The target is 1-acyl-sn-glycerol-3-phosphate acyltransferase from an Actinomycetota bacterium, possibly just one domain of it: MADKPKPGIGRVALQSGAVVVPVAIYGSQKVRNWKKLQAPKVRVSFGEPLRYEIVADPTREQQQAVADEIFAEIKALYAELEASAKS

The starting binder is an antibody Fv: VH: QVHLVQSGAEVKEPGSSVTVSCKASGGILGIFRISWVRQAPGQGLEWMGGILQIFGTATSAQRFQGRVTFTADESTTTVYMDLSSLRSDDTAVYYCAREVRIRGDPTKPSFSRVFDSWGQGTLVTVSS VL: EIVMTQSPATLSLSSGERATLSCRASRSVNNYLAWYQQKPGQAPRLLIYDASHRATGFSARFAGSGSGTEFTLTISSLQSEDSAIYYCQQDESRTTYTFGQGTKVEIK

Computed backbone of the complex, before any changes:
């Protein structure tokens, strides 16, 4: 529910035509209490680079569609990292 | 924009090997799949294979397996194509090309994988 | 392996004429079809992707169409700068890419 992205990254991707690289980071939220001091194990995964053709004045729907797509890729990467950390 | 810069032309004897390098002029190359495509004189384009360094994967087209190797340096700025057991019909211009996933309409569910940046090409001549 | 066959081999037309280039796949590639333009002494340049979407920097005179096994590139009013070889490329398999043999477009 609270995971729906804001459309702004979609607008930037569409207006710039820049290559977008999805990145997931796992382990940054594993802060433990001070009784067991451990450095968190942070894992990073990269998705395949993607581009969108330039749209100078994208509609809100276009911006949201791109933002949703990028976010879905990040969530998939995170799920892979989470699964591998638990095996 | 990223520009791919390749090593210079080479003249080789049959049976020898050649290494062609491909370097990004401004950016990290290792997060992209870099493909190699060759073009014999007066002929079309032939995909040879490619490498995606950060996932440790390299793929060769079947007709080059056993003769071609793709590598990258540790700094992720340069990739290499090594072709061995050269023959006269290996005379060609060798291009490196960067792959990306691309979408024209963000509201539709299709991507293509395309070569959006190409090196200038490297002529390798294998004497007969 | 998916074989891409282009026709005609050479298309010689006057400036302002309409050029029609064909690309046929040996089996369906859905919409995973790109077109490249290559001028003499230059690397190929991405022109069309997703069968019908024009890359940035190309005139609306260029249009791609088709799906499955039959694809067309149309240049609606040939200009002198359009003289080049055009290649289609399939990407249906993420591990294997094949190109057509090319169509040379000449301006008389």
């Amino acid at each position: 529910m609270a995971d729906k992205p804001k459309p702004g990254i979609g607008r930037v991707a569409l207006q710039s035509g820049a290559v977008v690289v999805p990145v997931a980071i796992y382990g940054s939220q594993k802060v433990r209490n001070w009784k067991k001091l451990q450095a968190p194990k942070v894992r990073v995964s990269f998705g395949e680079p993607l581009r969108y053709e330039i749209v100078a004045d994208p509609t809100r729907e276009q911006q949201q569609a791109v933002a949703d797509e990028i976010f879905a890729e990040i969530k998939a990467l995170y799920a892979e990292l989470e699964a591998s950390a638990k095996s | 924009q990223v520009h791919l810069v390749q090593s210079g032309a080479e003249v080789k004897e049959p049976g020898s090997s050649v290494t062609v390098s491909c370097k990004a002029s401004g950016g990290i190359l290792g997060i992209f799949r870099i493909s190699w495509v060759r073009q014999a004189p007066g002929q079309g384009l032939e995909w040879m294979g490619g490498i995606l360094q950060i996932f440790g994967t390299a793929t060769s087209a079947q007709r080059f397996q056993g003769r071609v190797t793709f590598t990258a340096d540790e700094s992720t700025t340069t990739v290499y194509m090594d072709l061995s057991s050269l023959r006269s019909d290996d005379t060609a211009v060798y291009y490196c090309a960067r792959e990306v996933r691309i979408r024209g309409d963000p509201t539709k569910p299709s991507f293509s994988r395309v070569f959006d940046s190409w090196g200038q090409g490297t002529l390798v001549t294998v004497s007969s | 392996e998916i074989v891409m066959t282009q026709s005609p081999a050479t298309l010689s037309l006057s400036s302002g004429e309409r050029a029609t280039l064909s690309c046929r796949a040996s089996r369906s590639v859905n919409n995973y079809l790109a077109w490249y333009q290559q001028k003499p002494g230059q690397a190929p340049r991405l022109l069309i992707y997703d069968a019908s979407h024009r890359a940035t920097g190309f005139s609306a005179r260029f249009a791609g169409s088709g799906s499955g096994t039959e694809f067309t590139l149309t240049i609606s009013s040939l200009q002198s700068e359009d003289s080049a070889i055009y290649y289609c490329q399939q990407d249906e398999s993420r591990t294997t890419y094949t190109f057509g043999q090319g169509t040379k477009v000449e301006i008389k």

The site centres on a stretch from Phe46 to Glu53, partly strand and partly loop, with Val19, Val21 and the helical Glu69 and Glu73 nearby. The binder's heavy and light chains are HC and LC, each numbered sequentially; residues without a chain label belong to the target. In CDR-H3, HC Arg101 and HC Arg103 pair backbone to backbone with this stretch while their side chains reach glutamates, and HC Phe111 rests against Leu50, Tyr52 and Glu69. CDR-H1 and CDR-H2 add hydrophobic contacts. All the structures and binding changes here are computed predictions, not experimental observations.

The first round makes HC p.Ile31Val, and predicted affinity is essentially unchanged. The CDR-H1 isoleucine lies against Val21, and valine keeps that contact while also meeting Phe46. Both side chains are branched and hydrophobic, so the missing carbon seems to matter little. The starting design remains the current lead.

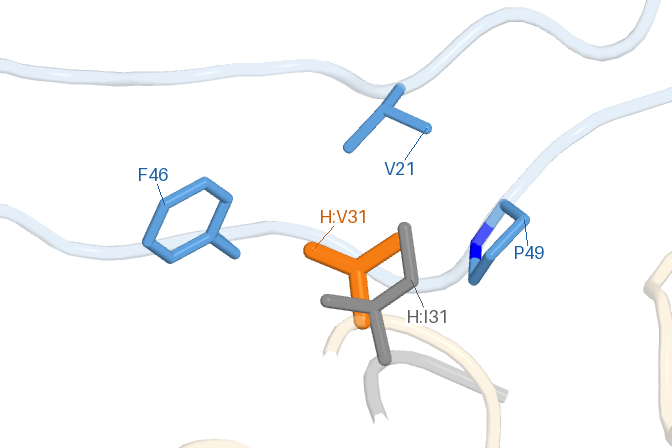
HC p.Ile31Val beside Val21, Phe46 and Pro49, with the old side chain gray, the new one orange and target residues blue. Dashes in these pictures mark polar contacts in a single prediction; some don't hold up in repeat predictions, and the text doesn't count them.

With LC p.Tyr49Lys, predicted affinity falls. This framework tyrosine only grazes Glu53. A lysine might seem a natural partner for a glutamate, but the variant cannot be placed reliably on the target, so no new contact can be read from it. The tyrosine stays.

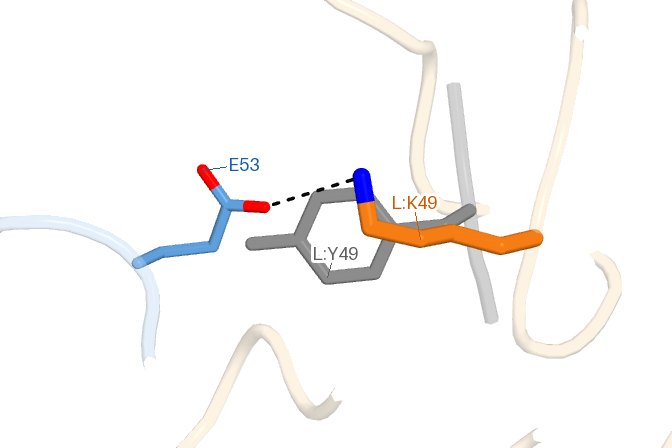
LC p.Tyr49Lys near Glu53.

Round 3 combines HC p.Ile54Ser, HC p.Ile102Thr and LC p.Ala55Asn, and comes out behind in the prediction. HC Ile54 covers Phe46 and HC Ile102 leans on Arg51, while LC Ala55 has no consistent partner. Smaller, polar replacements for the isoleucines could weaken that packing, but the variant's position is uncertain and no one edit can be blamed. None is kept.

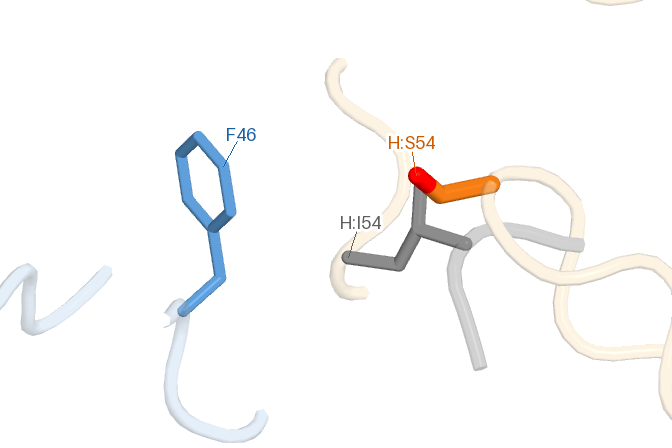
HC p.Ile54Ser near Phe46, with the variant laid onto the earlier design's pose.

Next comes HC p.Gly104Ala, a predicted loss. The CDR-H3 glycine just brushes Glu53, and the alanine variant has no dependable binding geometry. A methyl group narrows the shapes a backbone can take, but the contacts do not show whether that matters here. The edit is dropped.

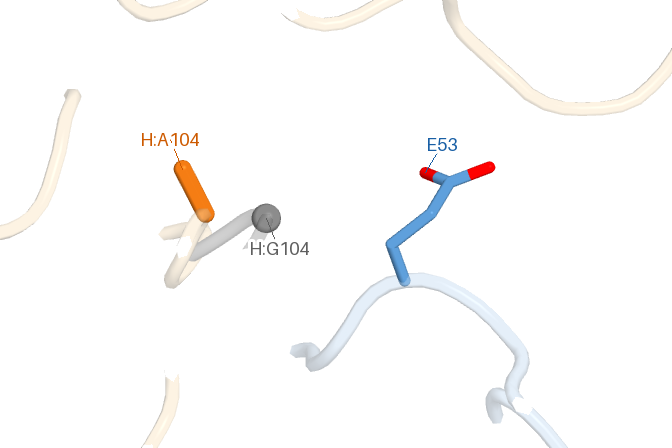
HC p.Gly104Ala near Glu53.

In round 5, LC p.Tyr49Asp is expected to be a weaker binder. The tyrosine at the edge of Glu53 again gives way to a charged residue, and again the complex is poorly defined. Repulsion is conceivable, but since lysine also loses, removal of the aromatic ring is the simpler inference. The current lead stands.

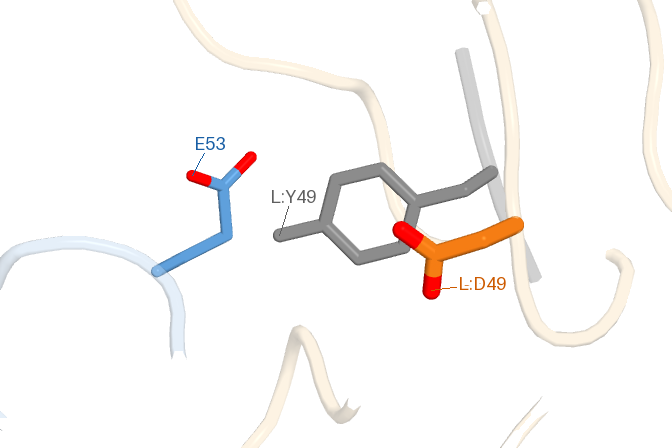
LC p.Tyr49Asp near Glu53.

Predicted affinity falls with HC p.Phe32Tyr. The CDR-H1 phenylalanine sits against Val19 and Pro49, a nonpolar surface suited to its ring. Tyrosine adds only a hydroxyl, and without a trustworthy model of the bound variant, the contacts leave this result unexplained. Phenylalanine is retained.

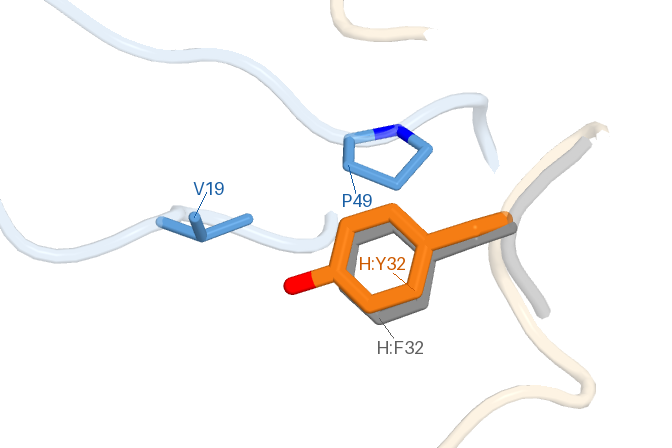
HC p.Phe32Tyr beside Val19 and Pro49.

Round 7 brings together HC p.Ile31Val, HC p.Ile54Leu and HC p.Phe55Arg, and predicted affinity rises. HC Val31 lies against Phe46 and Pro49 instead of Val21, and HC Leu54 preserves the packing on Phe46. Where HC Phe55 hardly reached Phe46, the arginine hydrogen-bonds to that residue's backbone and forms a salt bridge with the helical Glu80. HC Leu52 also settles against Glu48.

The arginine's polar contacts are an appealing explanation, especially as the valine made no difference alone, but neither CDR-H2 edit is tested separately. All three edits enter the current lead.

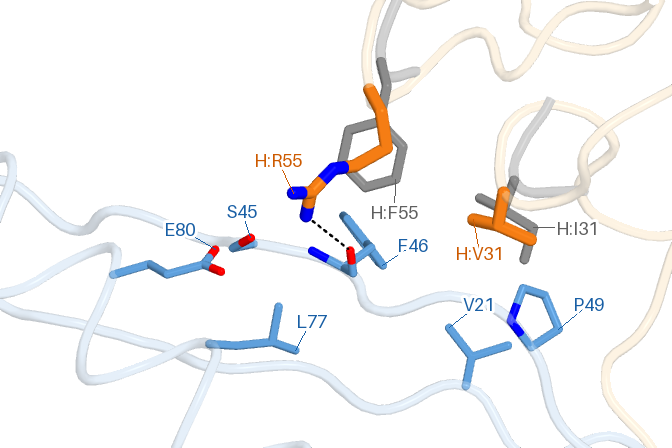
HC p.Ile31Val and HC p.Phe55Arg among Val21, Phe46, Pro49 and Glu80.

HC p.Asp116Asn gives a large predicted loss. In the current lead, this CDR-H3 aspartate forms a salt bridge with Arg51, a positive residue in a largely acidic site. Asparagine has nearly the same shape but no charge, which suggests that the charge matters, although the variant cannot be positioned with confidence. The aspartate stays.

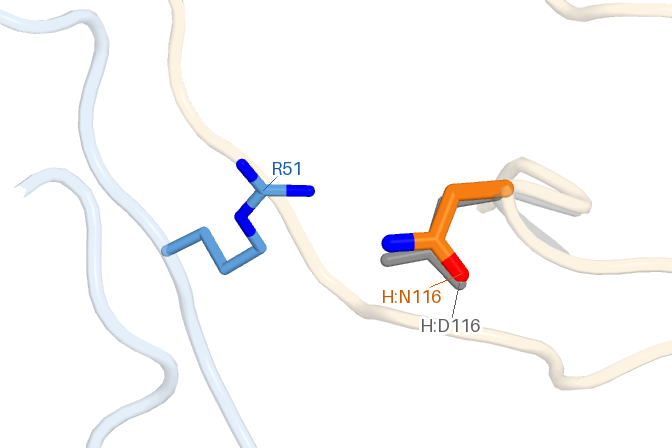
HC p.Asp116Asn near Arg51, with the variant laid onto the earlier design's pose.

In round 9, HC p.Arg103Lys comes out ahead in the prediction. Lysine keeps the arginine's backbone hydrogen bonds with Arg51 and Glu53, along with its salt bridge to Glu69, and adds packing against Tyr52. Its slimmer tip may fit better between tyrosine and glutamate while supplying the same charge. This variant becomes the current lead.

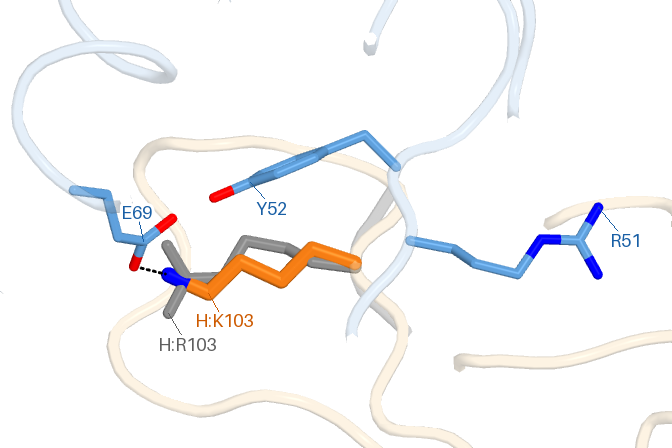
HC p.Arg103Lys with Arg51, Tyr52 and Glu69.

LC p.Tyr32Asn leaves predicted affinity about where it was. Neither side chain at this CDR-L1 position engages the target consistently, which fits the flat result. Elsewhere HC Val31 slips off Pro49, at no evident cost. The edit is not carried forward.

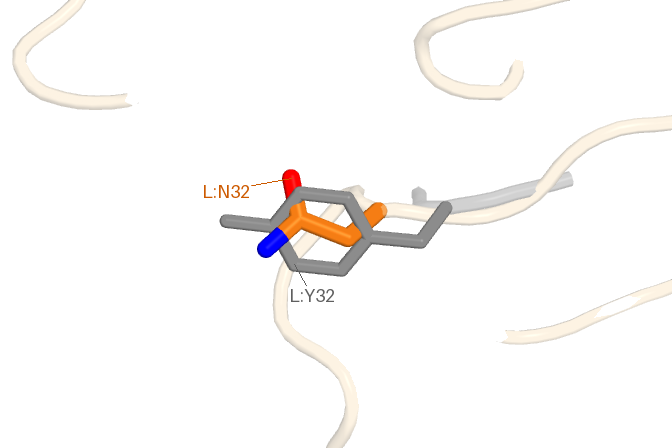
LC p.Tyr32Asn, with no target residue close enough to be drawn.

Round 11 makes HC p.Arg33Phe, HC p.Lys103Arg and HC p.Phe111Trp, and the result is expected to be a weaker binder. HC Arg33 has a salt bridge to Glu48, whereas phenylalanine finds no lasting partner. HC Arg103 makes the same contacts as the lysine, and HC Trp111 keeps the packing on Leu50, Tyr52 and Glu69 while adding a hydrogen bond to Glu69. LC Arg94 picks up Glu48, HC Leu52 leaves it, and LC Tyr49 replaces LC His53 in bonding to Glu53.

The lost bridge and the reversal of round 9 are both plausible costs, and the tryptophan cannot be judged separately. All three edits are discarded.

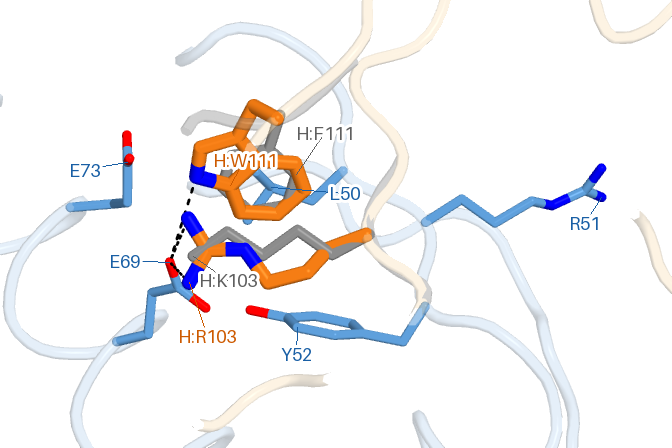
HC p.Lys103Arg and HC p.Phe111Trp among Leu50, Arg51, Tyr52, Glu69 and Glu73.

With HC p.Lys103Asn, the design comes out behind in the prediction. The backbone pairing and the Tyr52 contact survive, but the short, neutral asparagine cannot form the salt bridge to Glu69, the likeliest cause. Other contacts shift too: HC Arg33 releases Glu48, and HC Pro106 moves from Val66 to Leu14 and Gln62. Lysine is kept.

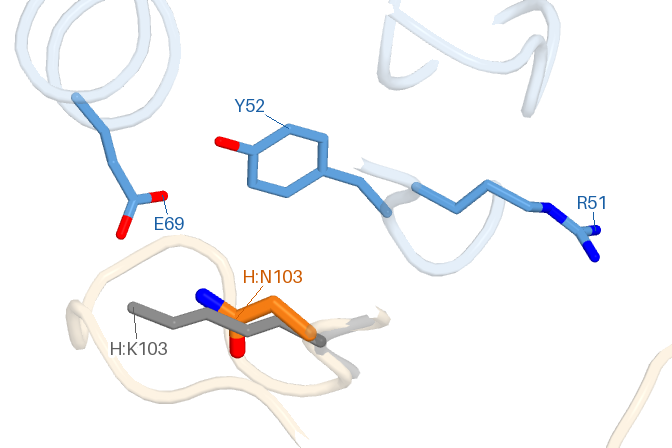
HC p.Lys103Asn with Arg51, Tyr52 and Glu69.

Round 13, HC p.Ile102Arg, is a predicted loss. The new arginine still lies along Arg51, as the isoleucine does, but now brings two positive charges close together. HC Arg33 also loses its bridge to Glu48. Even on an acidic surface, the immediate neighbour appears to decide whether a charge is welcome. The current lead is unchanged.

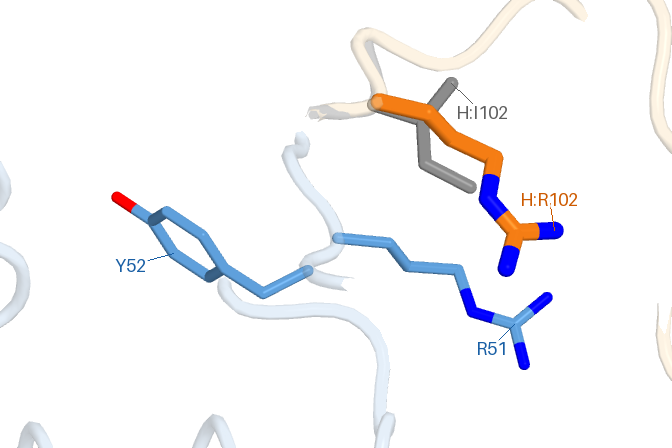
HC p.Ile102Arg beside Arg51 and Tyr52.

For HC p.Arg101Ser, predicted affinity falls. The arginine stretches across Glu48 and Leu50, hydrogen-bonds to the Glu48 backbone and forms a salt bridge with Glu73. Serine preserves the main-chain pairing with Pro49 and Arg51 and bonds to Glu48, but gives up the packing and the bridge, while HC Arg33 and HC Leu52 come away from Glu48. Length and charge probably both contribute, and the arginine remains.

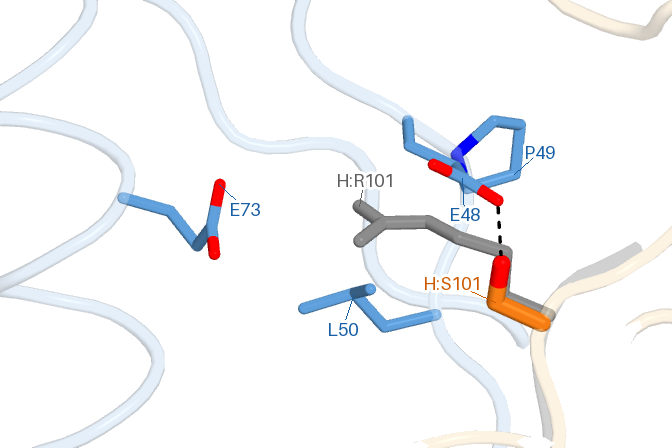
HC p.Arg101Ser among Glu48, Pro49, Leu50 and Glu73.

Round 15 introduces HC p.Arg55Glu, HC p.Pro106Arg and HC p.Arg113Asp, and lands far behind in the prediction. In the current lead, HC Arg55 is by now only in marginal contact with Glu80, HC Pro106 rests on Val66, and HC Arg113 is bridged to Glu48. Two edits put acids where the target is already acidic, and the third removes a proline that may shape the loop. No convincing complex emerges, so these explanations are tentative and cannot be separated. The set is rejected.

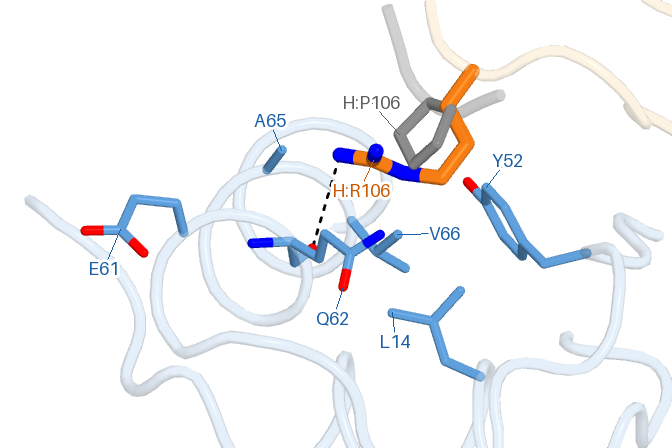
HC p.Pro106Arg near Leu14, Tyr52, Gln62 and Val66.

The combination of HC p.Phe32Tyr, HC p.Leu54Val and HC p.Gly104Ala draws level in the prediction. Each replacement keeps its predecessor's contacts: tyrosine with Val19 and Pro49, valine with Phe46, and alanine faintly with Glu53. Small rearrangements include HC Pro106 reaching Leu14 and Gln62. The tyrosine and alanine were each predicted losses in the starting design, so their effects seem to depend on the surrounding sequence, in a way the contacts do not explain. The current lead stays.

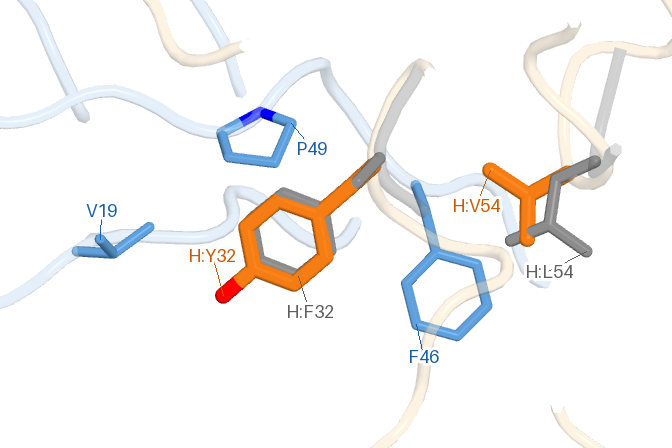
HC p.Phe32Tyr and HC p.Leu54Val beside Val19, Phe46 and Pro49.

In round 17, HC p.Lys103Leu makes predicted affinity fall sharply. Leucine still meets Tyr52 and pairs with the Arg51 backbone, but both the Glu69 salt bridge and the backbone bond to Glu53 disappear. HC Arg101 also loses its hydrogen bond to the Glu48 backbone. Together with the asparagine result, this suggests that packing on Tyr52 cannot substitute for a positive charge. Lysine is again retained.

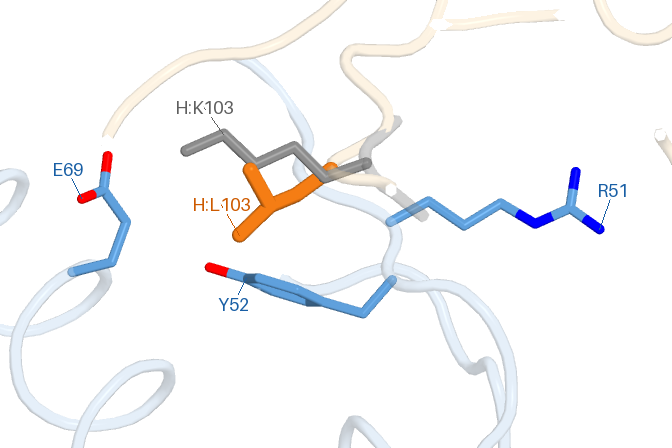
HC p.Lys103Leu with Arg51, Tyr52 and Glu69.

Round 18 makes HC p.Val100Gln, a predicted gain. Valine simply packs against Arg51; glutamine does so too, and its longer, polar side chain can also hydrogen-bond to the Pro49 backbone. LC Tyr49 gains a hydrogen bond to Glu53. These additions apparently outweigh the loss of HC Phe32's contact with Val19, HC Arg33's bridge to Glu48 and HC Arg101's main-chain bond with Pro49. The edit joins the current lead.

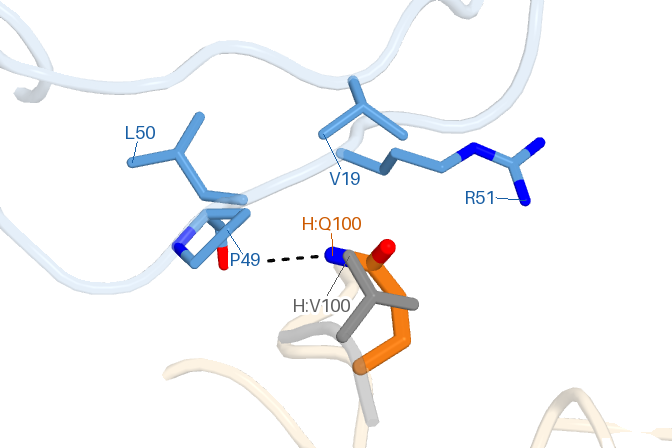
HC p.Val100Gln among Val19, Pro49, Leu50 and Arg51.

That variant is the best design overall, carrying HC p.Ile31Val, p.Ile54Leu, p.Phe55Arg, p.Val100Gln and p.Arg103Lys with an unchanged LC. It is expected to be a much stronger binder than the start, and its interface is modelled with moderate confidence.

Its sequence is: VH: QVHLVQSGAEVKEPGSSVTVSCKASGGILGVFRISWVRQAPGQGLEWMGGILQLRGTATSAQRFQGRVTFTADESTTTVYMDLSSLRSDDTAVYYCAREQRIKGDPTKPSFSRVFDSWGQGTLVTVSS VL: EIVMTQSPATLSLSSGERATLSCRASRSVNNYLAWYQQKPGQAPRLLIYDASHRATGFSARFAGSGSGTEFTLTISSLQSEDSAIYYCQQDESRTTYTFGQGTKVEIK

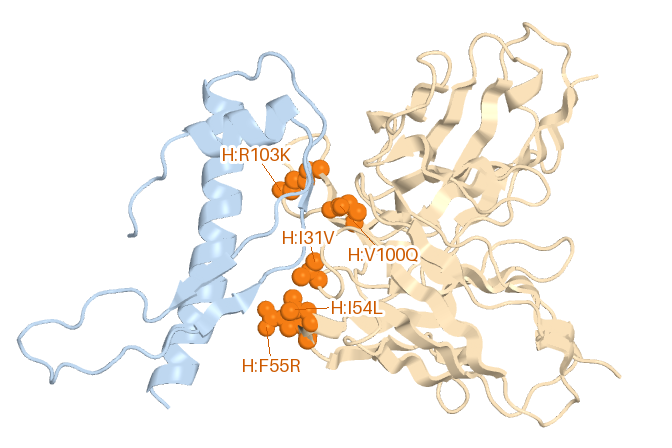
The whole final complex, with the target pale blue, the binder pale orange and side chains that differ from the start as orange spheres.

For this target, the predictions favor a CDR-H3 that pairs with the backbone from Pro49 to Glu53 and sets long, positive side chains against the glutamates: arginine at HC 101 for Glu73 and lysine at HC 103 for Glu69. Arginines at HC 113 and HC 55 complement Glu48 and Glu80, though neither is tested alone. Around Arg51, the predictions prefer uncharged packing at HC 102, a glutamine at HC 100 that also reaches the Pro49 backbone, and aspartate at HC 116, although its salt bridge is not among the final model's contacts.

Hydrophobic residues at HC 31, 32 and 54 cover Pro49 and Phe46 with some latitude in size, HC Phe111 covers Leu50 and Tyr52, and tyrosine suits LC 49 beside Glu53. The predictions argue against neutralising HC 101, 103 or 116, putting a positive charge at HC 102, or exchanging LC Tyr49 for a charged residue, and, less certainly, against pointing acids at the target's glutamates.